# Reading a Two-Helix Interface on an IrrE-like Domain

## The surface under the binder

The target is an IrrE N-terminal-like domain-containing protein from Lactobacillaceae, and the chain studied here may be only one domain of it. The binder is a minibinder of 64 residues that meets the target with two of its helices.

Target sequence: MIYEQAEEACDYLLEKAQEYHIDVKWKHFSPYTPPGSSYEYHRVVMNLDWHNPKEFVFQLAHEISHVIHGDKGDVYYYHACFTGKESVEYKANVGAVKLLIPFYCQDTDIQCVNSANFMQAFHVPHYLSSVVSEEIKEYYAK

Starting binder sequence: NLTFKELMDRTVARSEELLGVKLTDDDFTTIMLLIVQAASKGEYTDDVEVQAERFVKVYKEENQ

Folding the sequences together gives this model.
Amino acid sequence: MIYEQAEEACDYLLEKAQEYHIDVKWKHFSPYTPPGSSYEYHRVVMNLDWHNPKEFVFQLAHEISHVIHGDKGDVYYYHACFTGKESVEYKANVGAVKLLIPFYCQDTDIQCVNSANFMQAFHVPHYLSSVVSEEIKEYYAK
Amino acid sequence: NLTFKELMDRTVARSEELLGVKLTDDDFTTIMLLIVQAASKGEYTDDVEVQAERFVKVYKEENQ
Repeated sequence: MIYEQAEEACDYLLEKAQEYHIDVKWKHFSPYTPPGSSYEYHRVVMNLDWHNPKEFVFQLAHEISHVIHGDKGDVYYYHACFTGKESVEYKANVGAVKLLIPFYCQDTDIQCVNSANFMQAFHVPHYLSSVVSEEIKEYYAK
Repeated sequence: NLTFKELMDRTVARSEELLGVKLTDDDFTTIMLLIVQAASKGEYTDDVEVQAERFVKVYKEENQ
């Protein structure tokens, strides 16, 4: 994914955040501090200096999903490892995929779309591959 | 245990007391990221004094 496409994906996600009244804040912080979110504040905080900038778009989608889902009582932060299908973090990762699929698939012929390219473009954790495939399938079945 | 909102609200109030200034929204964002940073490193605490001291240190470094 080139930087222009990543920037377009970020803008798309910020429009989604605005629709849900989510306040997205940006800071330069230590390179190993993940982004975080809080439902109670309707806020996402992003680290512009995260050590792996290719993860930025998926991190943003993940944190927005925490707020959309109404995950209460704690501060949440991004991590890519599998946490179990019933976990809040797994559900946030699934939500991130659901947010990005329409962006990725719009204006694209189904014959040109594949799950591996989506996952590489957004640095999606490998364990979500079946979720990505199903979401692509659902998008084109509408 | 304190909820995240309770921890944030009290940390902001204590930090304002220690510094003698009203904190901005940018300062609030810094506090939130410091708490996230601590959590990601296994150093999370709901001790308001510790969280405020962490922020006060950062604030003074940035405003000298």

The covered surface is mixed in character. Its strands offer a basic patch, Lys25, Lys27 and Arg43, next to the small residues Gly36, Ser37 and Ser38 and the apolar Val45. A loop supplies Phe29, Ser30, Thr33 and Pro34. At one side lie Tyr41, on a helix, and a second loop with Gly73, Asp74, Val75 and Tyr77.

In the starting design, helix 1 of the binder laid Phe4, Lys5, Met8 and Asp9 around the target's Tyr41. Helix 2 did most of the remaining work: Asp25 and Asp26 faced the basic patch, Met32 and Leu33 covered the middle, and Val36, Gln37, Ala39 and Ser40 reached the loops.

Everything said here about structure or binding comes from computation; none of it has been measured. Each mutant below was built on the running best, meaning the most favorably predicted design up to that point.

## Both ends of helix 2 and the face of helix 1

The first mutant carried two edits on helix 2, D26L and Q37N. Asp26 had formed a salt bridge with the target's Lys27, while Gln37 had packed against Phe29 and Thr33 and hydrogen-bonded to Ser30 and Thr33. What the pair produced, where the target was concerned, was much weaker predicted binding, so the starting design remained the running best. Leu26 hardly met Lys27, and Asn37 only grazed Thr33 and Pro34. A likely reason is that leucine has no charge to offer a lysine and asparagine is shorter than glutamine, though the two effects cannot be separated.

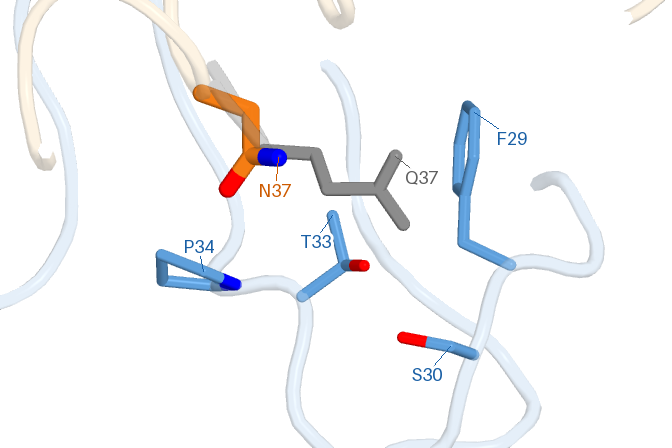
Q37N in close-up, with the old side chain in gray, the new one in orange and the target's Phe29, Ser30, Thr33 and Pro34 in blue. Only one of the repeated predictions is pictured each time, with dashes for its possible hydrogen bonds; the discussion ignores those that don't recur across predictions.

The next mutant combined F4H on helix 1 with T30F on helix 2. Phe4 had packed on the target's Ser38, Tyr41, Asp74 and Val75, and Thr30 had hydrogen-bonded to Lys27. Together, F4H and T30F appeared strongly detrimental to predicted binding, and the running best was kept. The model gave no trustworthy placement for this mutant, so its new contacts cannot be read. Histidine is more polar than phenylalanine, and phenylalanine cannot replace threonine's hydrogen bond; either change may have contributed.

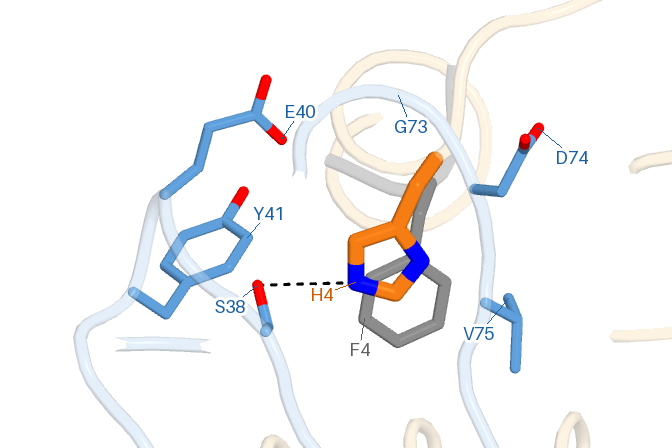
F4H in close-up, with the target's Ser38, Glu40, Tyr41, Gly73, Asp74 and Val75.

D9E was a single edit on helix 1, where Asp9 had made a hydrogen bond to the target's Tyr41. The D9E variant's affinity probably rose above that of the running best, and the edit was carried forward. The contacts do not explain why. Glu9 made only slight contact with Tyr41, the binder shifted in its pose, and Phe4 and Lys5 gave up some of their contacts. One gain was a hydrogen bond from the side chain of Gln37 to the backbone of the target's Pro34.

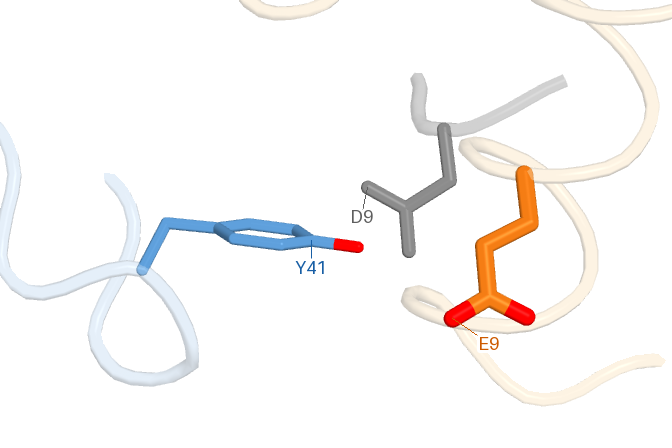
D9E in close-up beside the target's Tyr41.

## The Tyr77 edge and the basic strands

A39K changed a small residue near the end of helix 2, where Ala39 had packed on the target's Tyr77. What A39K produced, where the target was concerned, was essentially unaltered predicted binding, and the running best stayed as it was. Lys39 formed a salt bridge with the target's Asp74 and packed on Val75 and Tyr77. The pose moved as well: Phe4 regained Ser38 and Val75, but Lys5 lost Glu40, Met32 lost Ser38, and Gln37 lost its hydrogen bond to Pro34. Gains and losses may simply have offset each other.

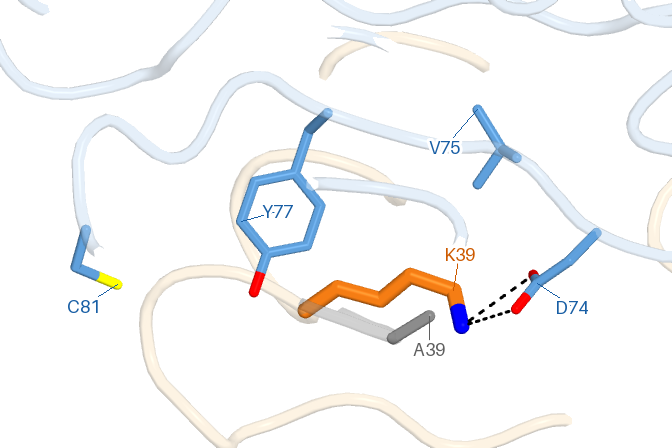
A39K in close-up, with the target's Asp74, Val75, Tyr77 and Cys81.

T29N fell in the middle of the basic patch. Thr29 had packed on the target's Lys25, Lys27 and Val45 and hydrogen-bonded to Arg43. T29N appeared detrimental to predicted binding, and Thr29 was retained. Yet Asn29 kept every one of those contacts. The pose shifted, with some contacts gained at Phe4, Lys5 and Phe28 and others lost at Met32 and Gln37, but nothing in that exchange clearly accounts for the decline.

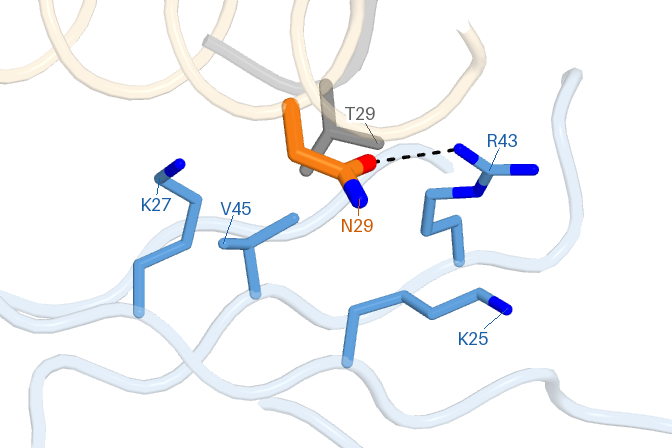
T29N in close-up, with the target's Lys25, Lys27, Arg43 and Val45.

Another mutant paired T30L with A39P, both on helix 2. Thr30 had hydrogen-bonded to the target's Lys27, and Ala39 had packed on Tyr77. The T30L and A39P variant's affinity probably sank far below that of the running best, which was left unchanged. Leu30 packed on Phe29 instead of bonding to Lys27, and Pro39 held no lasting contact with the target. Proline tends to disrupt helices, which may be part of the cause, but T30L could have contributed too.

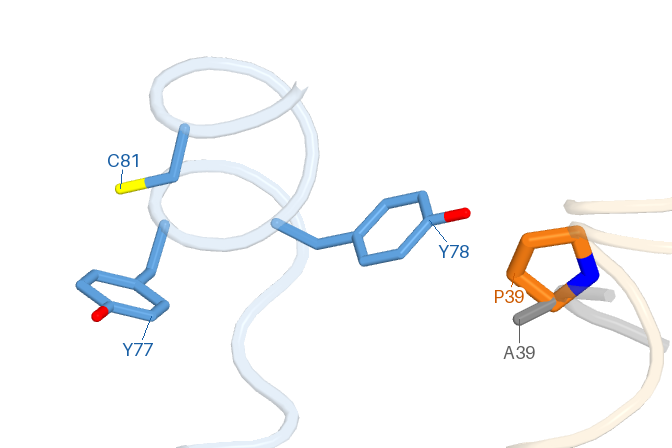
A39P in close-up, with the target's Tyr77, Tyr78 and Cys81.

T29D and L33M came next as a pair. Thr29 had the contacts already described, and Leu33 had packed on the target's Phe29 and Val45. What T29D and L33M produced, where the target was concerned, was much weaker predicted binding, and neither was adopted. Asp29 did form a salt bridge with Arg43 and still packed on Lys25 and Lys27, though it lost Val45. Met33 kept both of Leu33's contacts. With so much preserved, the contacts do not explain so large a drop; they show only that an added salt bridge was not enough to rescue this mutant.

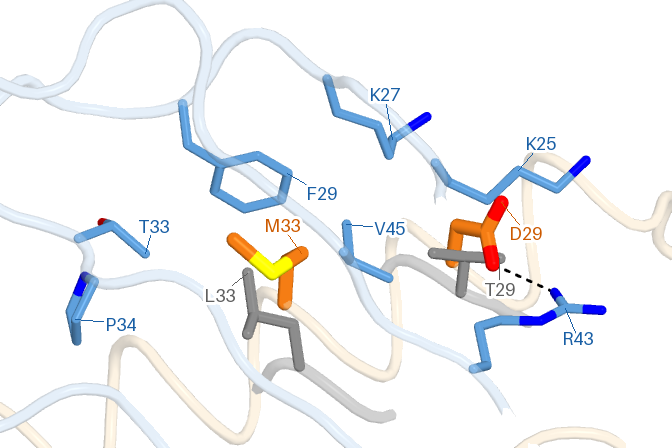
T29D and L33M in close-up, with the target's Lys25, Lys27, Phe29, Thr33, Pro34, Arg43 and Val45.

The following mutant returned to T29N, this time with M32F. Met32 had packed on the target's Ser37, Ser38 and Arg43. Together, T29N and M32F appeared beneficial to predicted binding, and both became part of the running best. Phe32 packed on Gly36, Ser37, Ser38, Val45 and Val75, while Asn29 kept the contacts of Thr29. A broad aromatic ring probably covers this mostly small and apolar ground better than methionine does. Since T29N alone had been predicted to weaken binding, M32F is the likelier source of the gain, but it was not tested by itself.

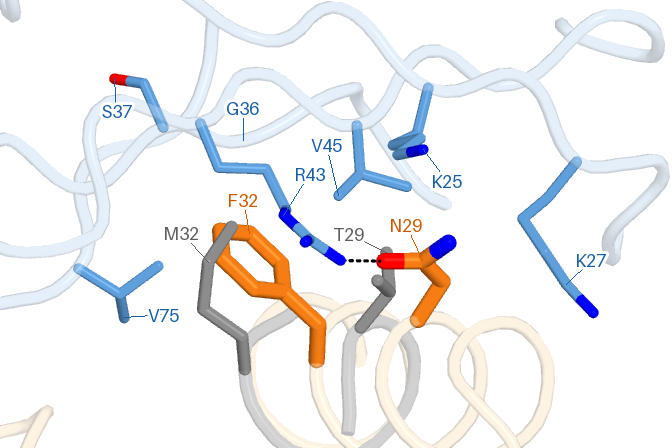
M32F and T29N in close-up, with the target's Lys25, Lys27, Gly36, Ser37, Arg43, Val45 and Val75.

## The middle of helix 2 and its acidic start

T30Q and L33F were then tried together. Thr30 had hydrogen-bonded to the target's Lys27, and Leu33 had packed on Lys27, Phe29 and Val45. The T30Q and L33F variant's affinity probably sank far below that of the running best, so both original residues stayed. The model could not place the mutant reliably, leaving no new contacts to interpret. Both new side chains are larger than the ones they replaced, and crowding is a reasonable guess.

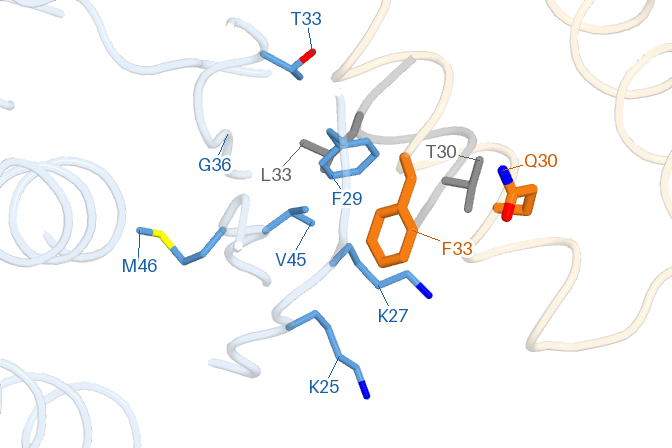
L33F and T30Q in close-up, with the target's Lys25, Lys27, Phe29, Thr33, Gly36, Val45 and Met46.

V36I was a conservative edit at a position where Val36 had packed on the target's Pro34 and Tyr77. What V36I produced, where the target was concerned, was nearly unaltered predicted binding, and valine was kept. Ile36 packed on Pro34 and Gly36 and no longer on Tyr77. Elsewhere, Phe4 lost Tyr41 and Phe32 lost Val75. Those losses might have suggested a penalty, but none was predicted; valine and isoleucine are both apolar and differ little in size.

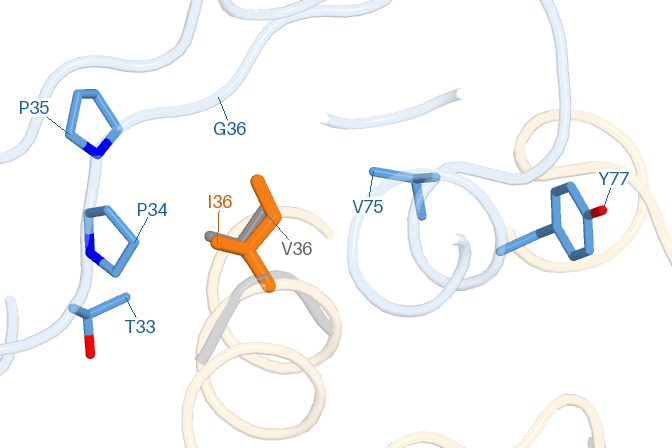
V36I in close-up, with the target's Thr33, Pro34, Pro35, Gly36, Val75 and Tyr77.

L34I altered a neighbor whose only notable partner was the target's Phe29. L34I appeared inconsequential for predicted binding, and the running best did not change. Ile34 packed on Phe29 just as Leu34 had. The two side chains are isomers, equally greasy and equal in atom count, so the result is unsurprising.

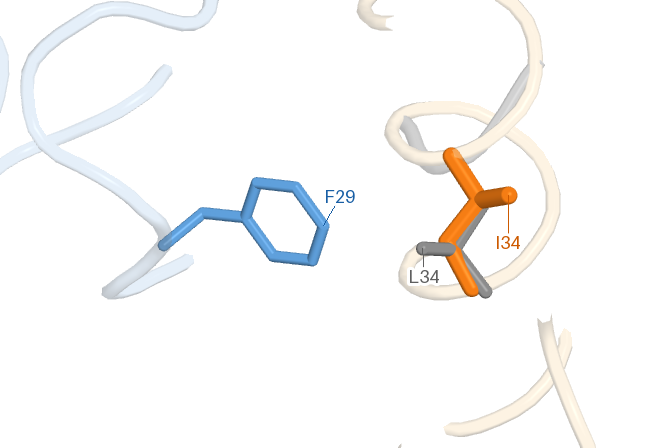
L34I in close-up beside the target's Phe29.

F32Y added a single hydroxyl to the ring that had packed on the target's Gly36, Ser37, Ser38, Val45 and Val75. The F32Y variant's affinity probably sank far below that of the running best, and Phe32 was retained. No dependable pose emerged, so the fate of the ring is unknown. A plausible inference is that a polar hydroxyl is poorly tolerated where the phenyl ring had met apolar side chains.

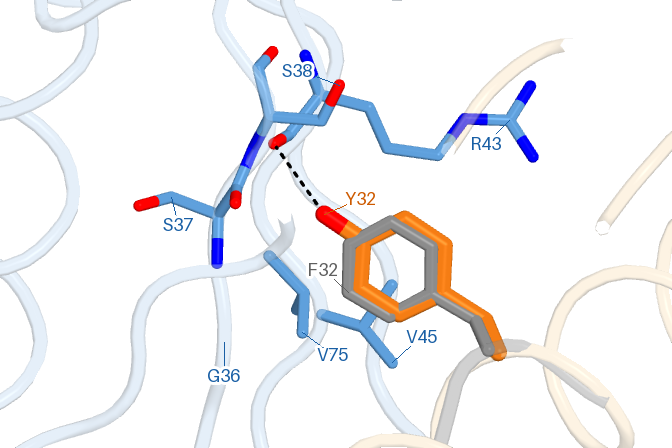
F32Y in close-up, with the target's Gly36, Ser37, Ser38, Arg43, Val45 and Val75.

D25N tested the acidic start of helix 2. The binder's Asp25 had formed salt bridges with two target residues, Lys25 and Arg43. What D25N produced, where the target was concerned, was weaker predicted binding, and the aspartate stayed. Asn25 kept only a hydrogen bond to Arg43. Asparagine is close to aspartate in size but neutral, so the lost charge is the probable reason.

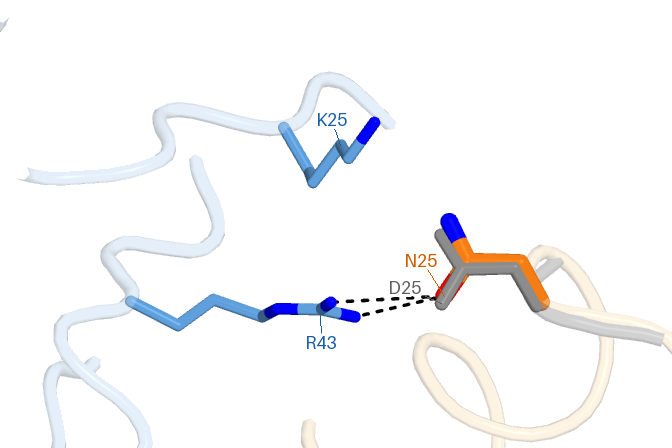
D25N in close-up, with the target's Lys25 and Arg43.

## Phe4, the Asp74 loop and the far end of helix 2

The next mutant joined I35V to A39K. Ile35 had only brushed the target's Val75, and Ala39 had packed on Tyr77. Together, I35V and A39K appeared beneficial to predicted binding, and both were carried forward. Val35 touched Val75 as lightly as Ile35 had. Lys39 made a salt bridge with Asp74 and packed on Val75 and Tyr77, and Val36 also gained Val75. The attraction between lysine and aspartate is a reasonable explanation. Still, A39K alone had made no difference in an earlier background, so I35V or the changed surroundings may matter as well.

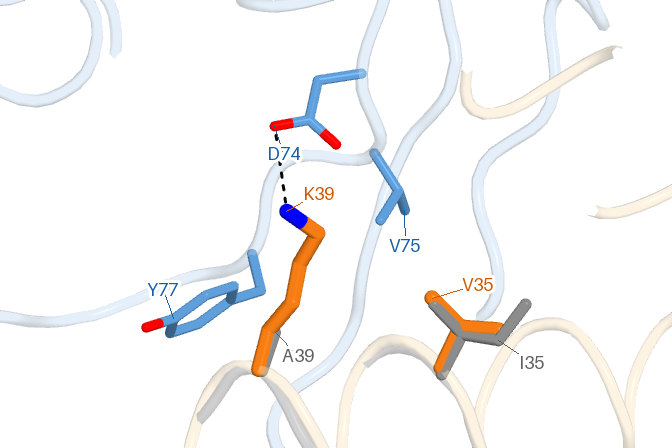
A39K and I35V in close-up, with the target's Asp74, Val75 and Tyr77.

F4R and F28Y replaced one aromatic residue on each helix. Phe4 had packed on the target's Ser38, Tyr41, Asp74 and Val75, with a backbone-to-backbone hydrogen bond to Gly73; Phe28 had packed on Tyr41 and Arg43. The F4R and F28Y variant's affinity probably sank far below that of the running best, which kept both phenylalanines. The predicted pose was too uncertain to show what the new residues did. Arginine gives up the apolar ring of Phe4, a likely cost, though the share due to F28Y is unknown.

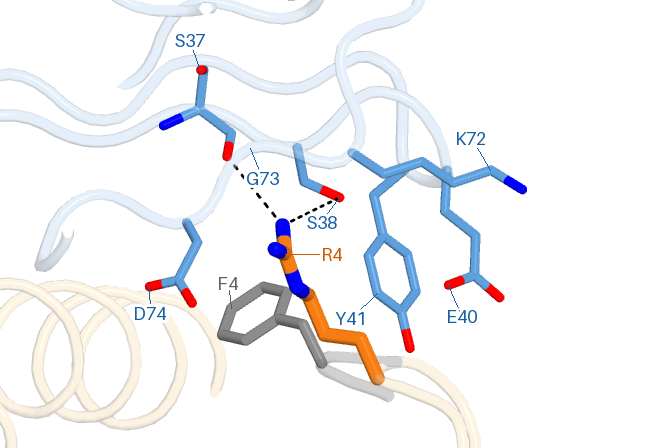
F4R in close-up, with the target's Ser37, Ser38, Glu40, Tyr41, Lys72, Gly73 and Asp74.

K5Y was combined with L33R. Lys5 had packed on the target's Tyr41 and hydrogen-bonded to it through its own backbone. Leu33 had packed on Lys27, Phe29, Thr33 and Val45. What K5Y and L33R produced, where the target was concerned, was much weaker predicted binding, and neither was kept. Again the model offered no pose worth reading. Arginine at position 33 would bring positive charge to a site beside Lys27, a probable source of repulsion, but K5Y may also have done harm.

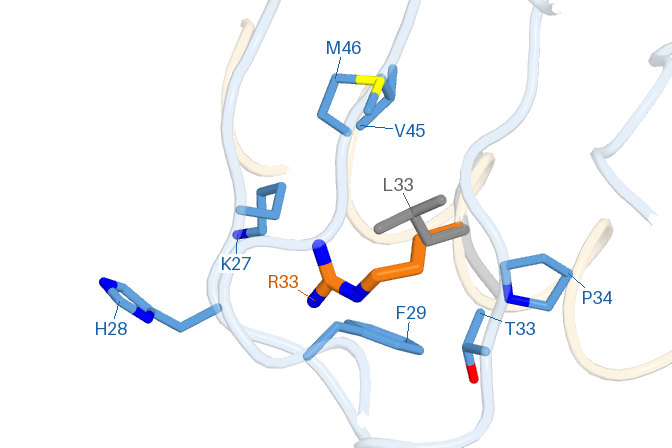
L33R in close-up, the variant laid onto the earlier design's pose, with the target's Lys27, His28, Phe29, Thr33, Pro34, Val45 and Met46.

F4V and K39Q altered both binder residues that met the target's Asp74. Phe4 had the contacts just described, and Lys39 had its salt bridge to Asp74 along with packing on Val75 and Tyr77. Together, F4V and K39Q appeared detrimental to predicted binding, and the running best stood. Val4 packed on Asp74 alone, without the backbone bond to Gly73, and Gln39 had only a faint contact with Tyr76. Valine is smaller than phenylalanine and glutamine is neutral, so lost coverage and lost charge could both have contributed.

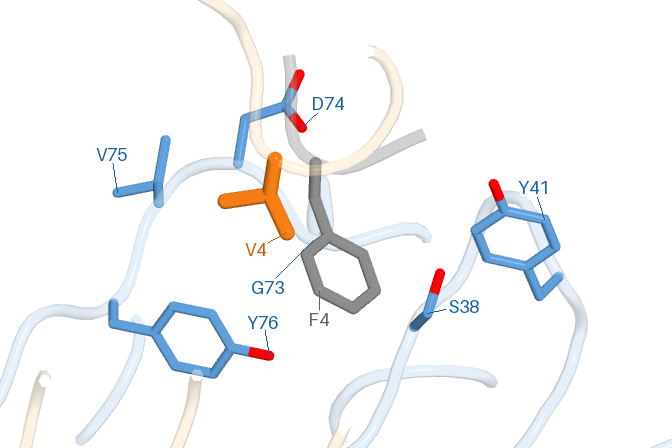
F4V in close-up, with the target's Ser38, Tyr41, Gly73, Asp74, Val75 and Tyr76.

F4T was paired with a second try of F32Y. Phe4 and Phe32 had held the same broad sets of contacts as before. The F4T and F32Y variant's affinity probably sank far below that of the running best, and both phenylalanines remained. Thr4 packed on the target's Val75 only. Tyr32 kept Gly36, Ser37, Ser38 and Val75 and gained a side-chain hydrogen bond to the backbone of Ser37, but it lost Val45. F32Y alone had already been predicted to be this harmful, so it may account for much of the drop; the new hydrogen bond evidently did not compensate.

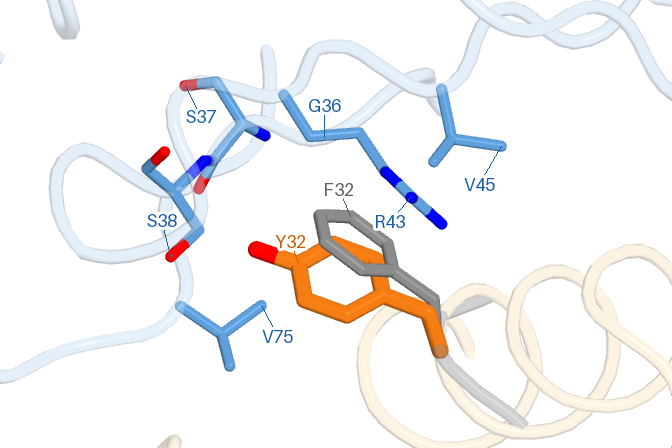
F32Y in close-up, with the target's Gly36, Ser37, Ser38, Arg43, Val45 and Val75.

## The complete interface

The best design overall was the one that had gained I35V and A39K. It differs from the start by D9E, T29N, M32F, I35V and A39K, and its predicted binding is far stronger than that of the starting design.

Final binder sequence: NLTFKELMERTVARSEELLGVKLTDDDFNTIFLLVVQAKSKGEYTDDVEVQAERFVKVYKEENQ

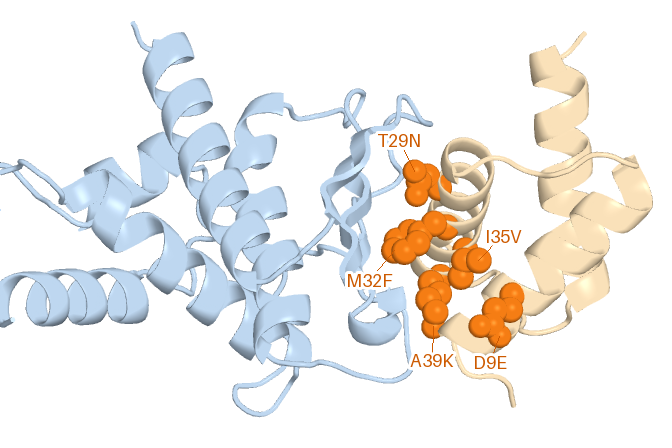
The whole final complex, with the target in pale blue, the binder in pale orange and the side chains that differ from the start as orange spheres.

## What this target wants from a binder

The predictions favor a binder that matches each part of this surface in kind. Facing the target's Lys25, Lys27 and Arg43, the start of helix 2 should be acidic. Asp25 has the clearest support, because neutralizing it alone weakened predicted binding; Asp26 probably matters too, but it was changed only alongside Gln37. More acid is not automatically better, since T29D appeared in a much weaker pair.

Position 32 favors phenylalanine over the ground between Gly36 and Val75. Tyrosine should be avoided there: it did badly both alone and in company. Leu33 seems best left as a medium-sized apolar residue, and Thr30 as a small one that can hydrogen-bond to Lys27, though every replacement at either position came in a pair. Positions 34 and 36 need an apolar side chain but accept a close relative.

On helix 1, an aromatic residue at position 4 is the cautious choice beside Tyr41 and the Gly73 to Val75 loop. Histidine, arginine, valine and threonine all appeared in weaker mutants, each with a second edit. Position 39 suits lysine, which can pair with Asp74, although its benefit appeared only together with I35V; proline is a poor risk there.

Two preferences remain empirical. Glu9 was favored over Asp9 without a visible reason, and Asn29 was unfavorable alone yet part of a better pair with Phe32. The lesson from both is that an edit should be judged in its background, and that a longer list of contacts does not guarantee stronger predicted binding.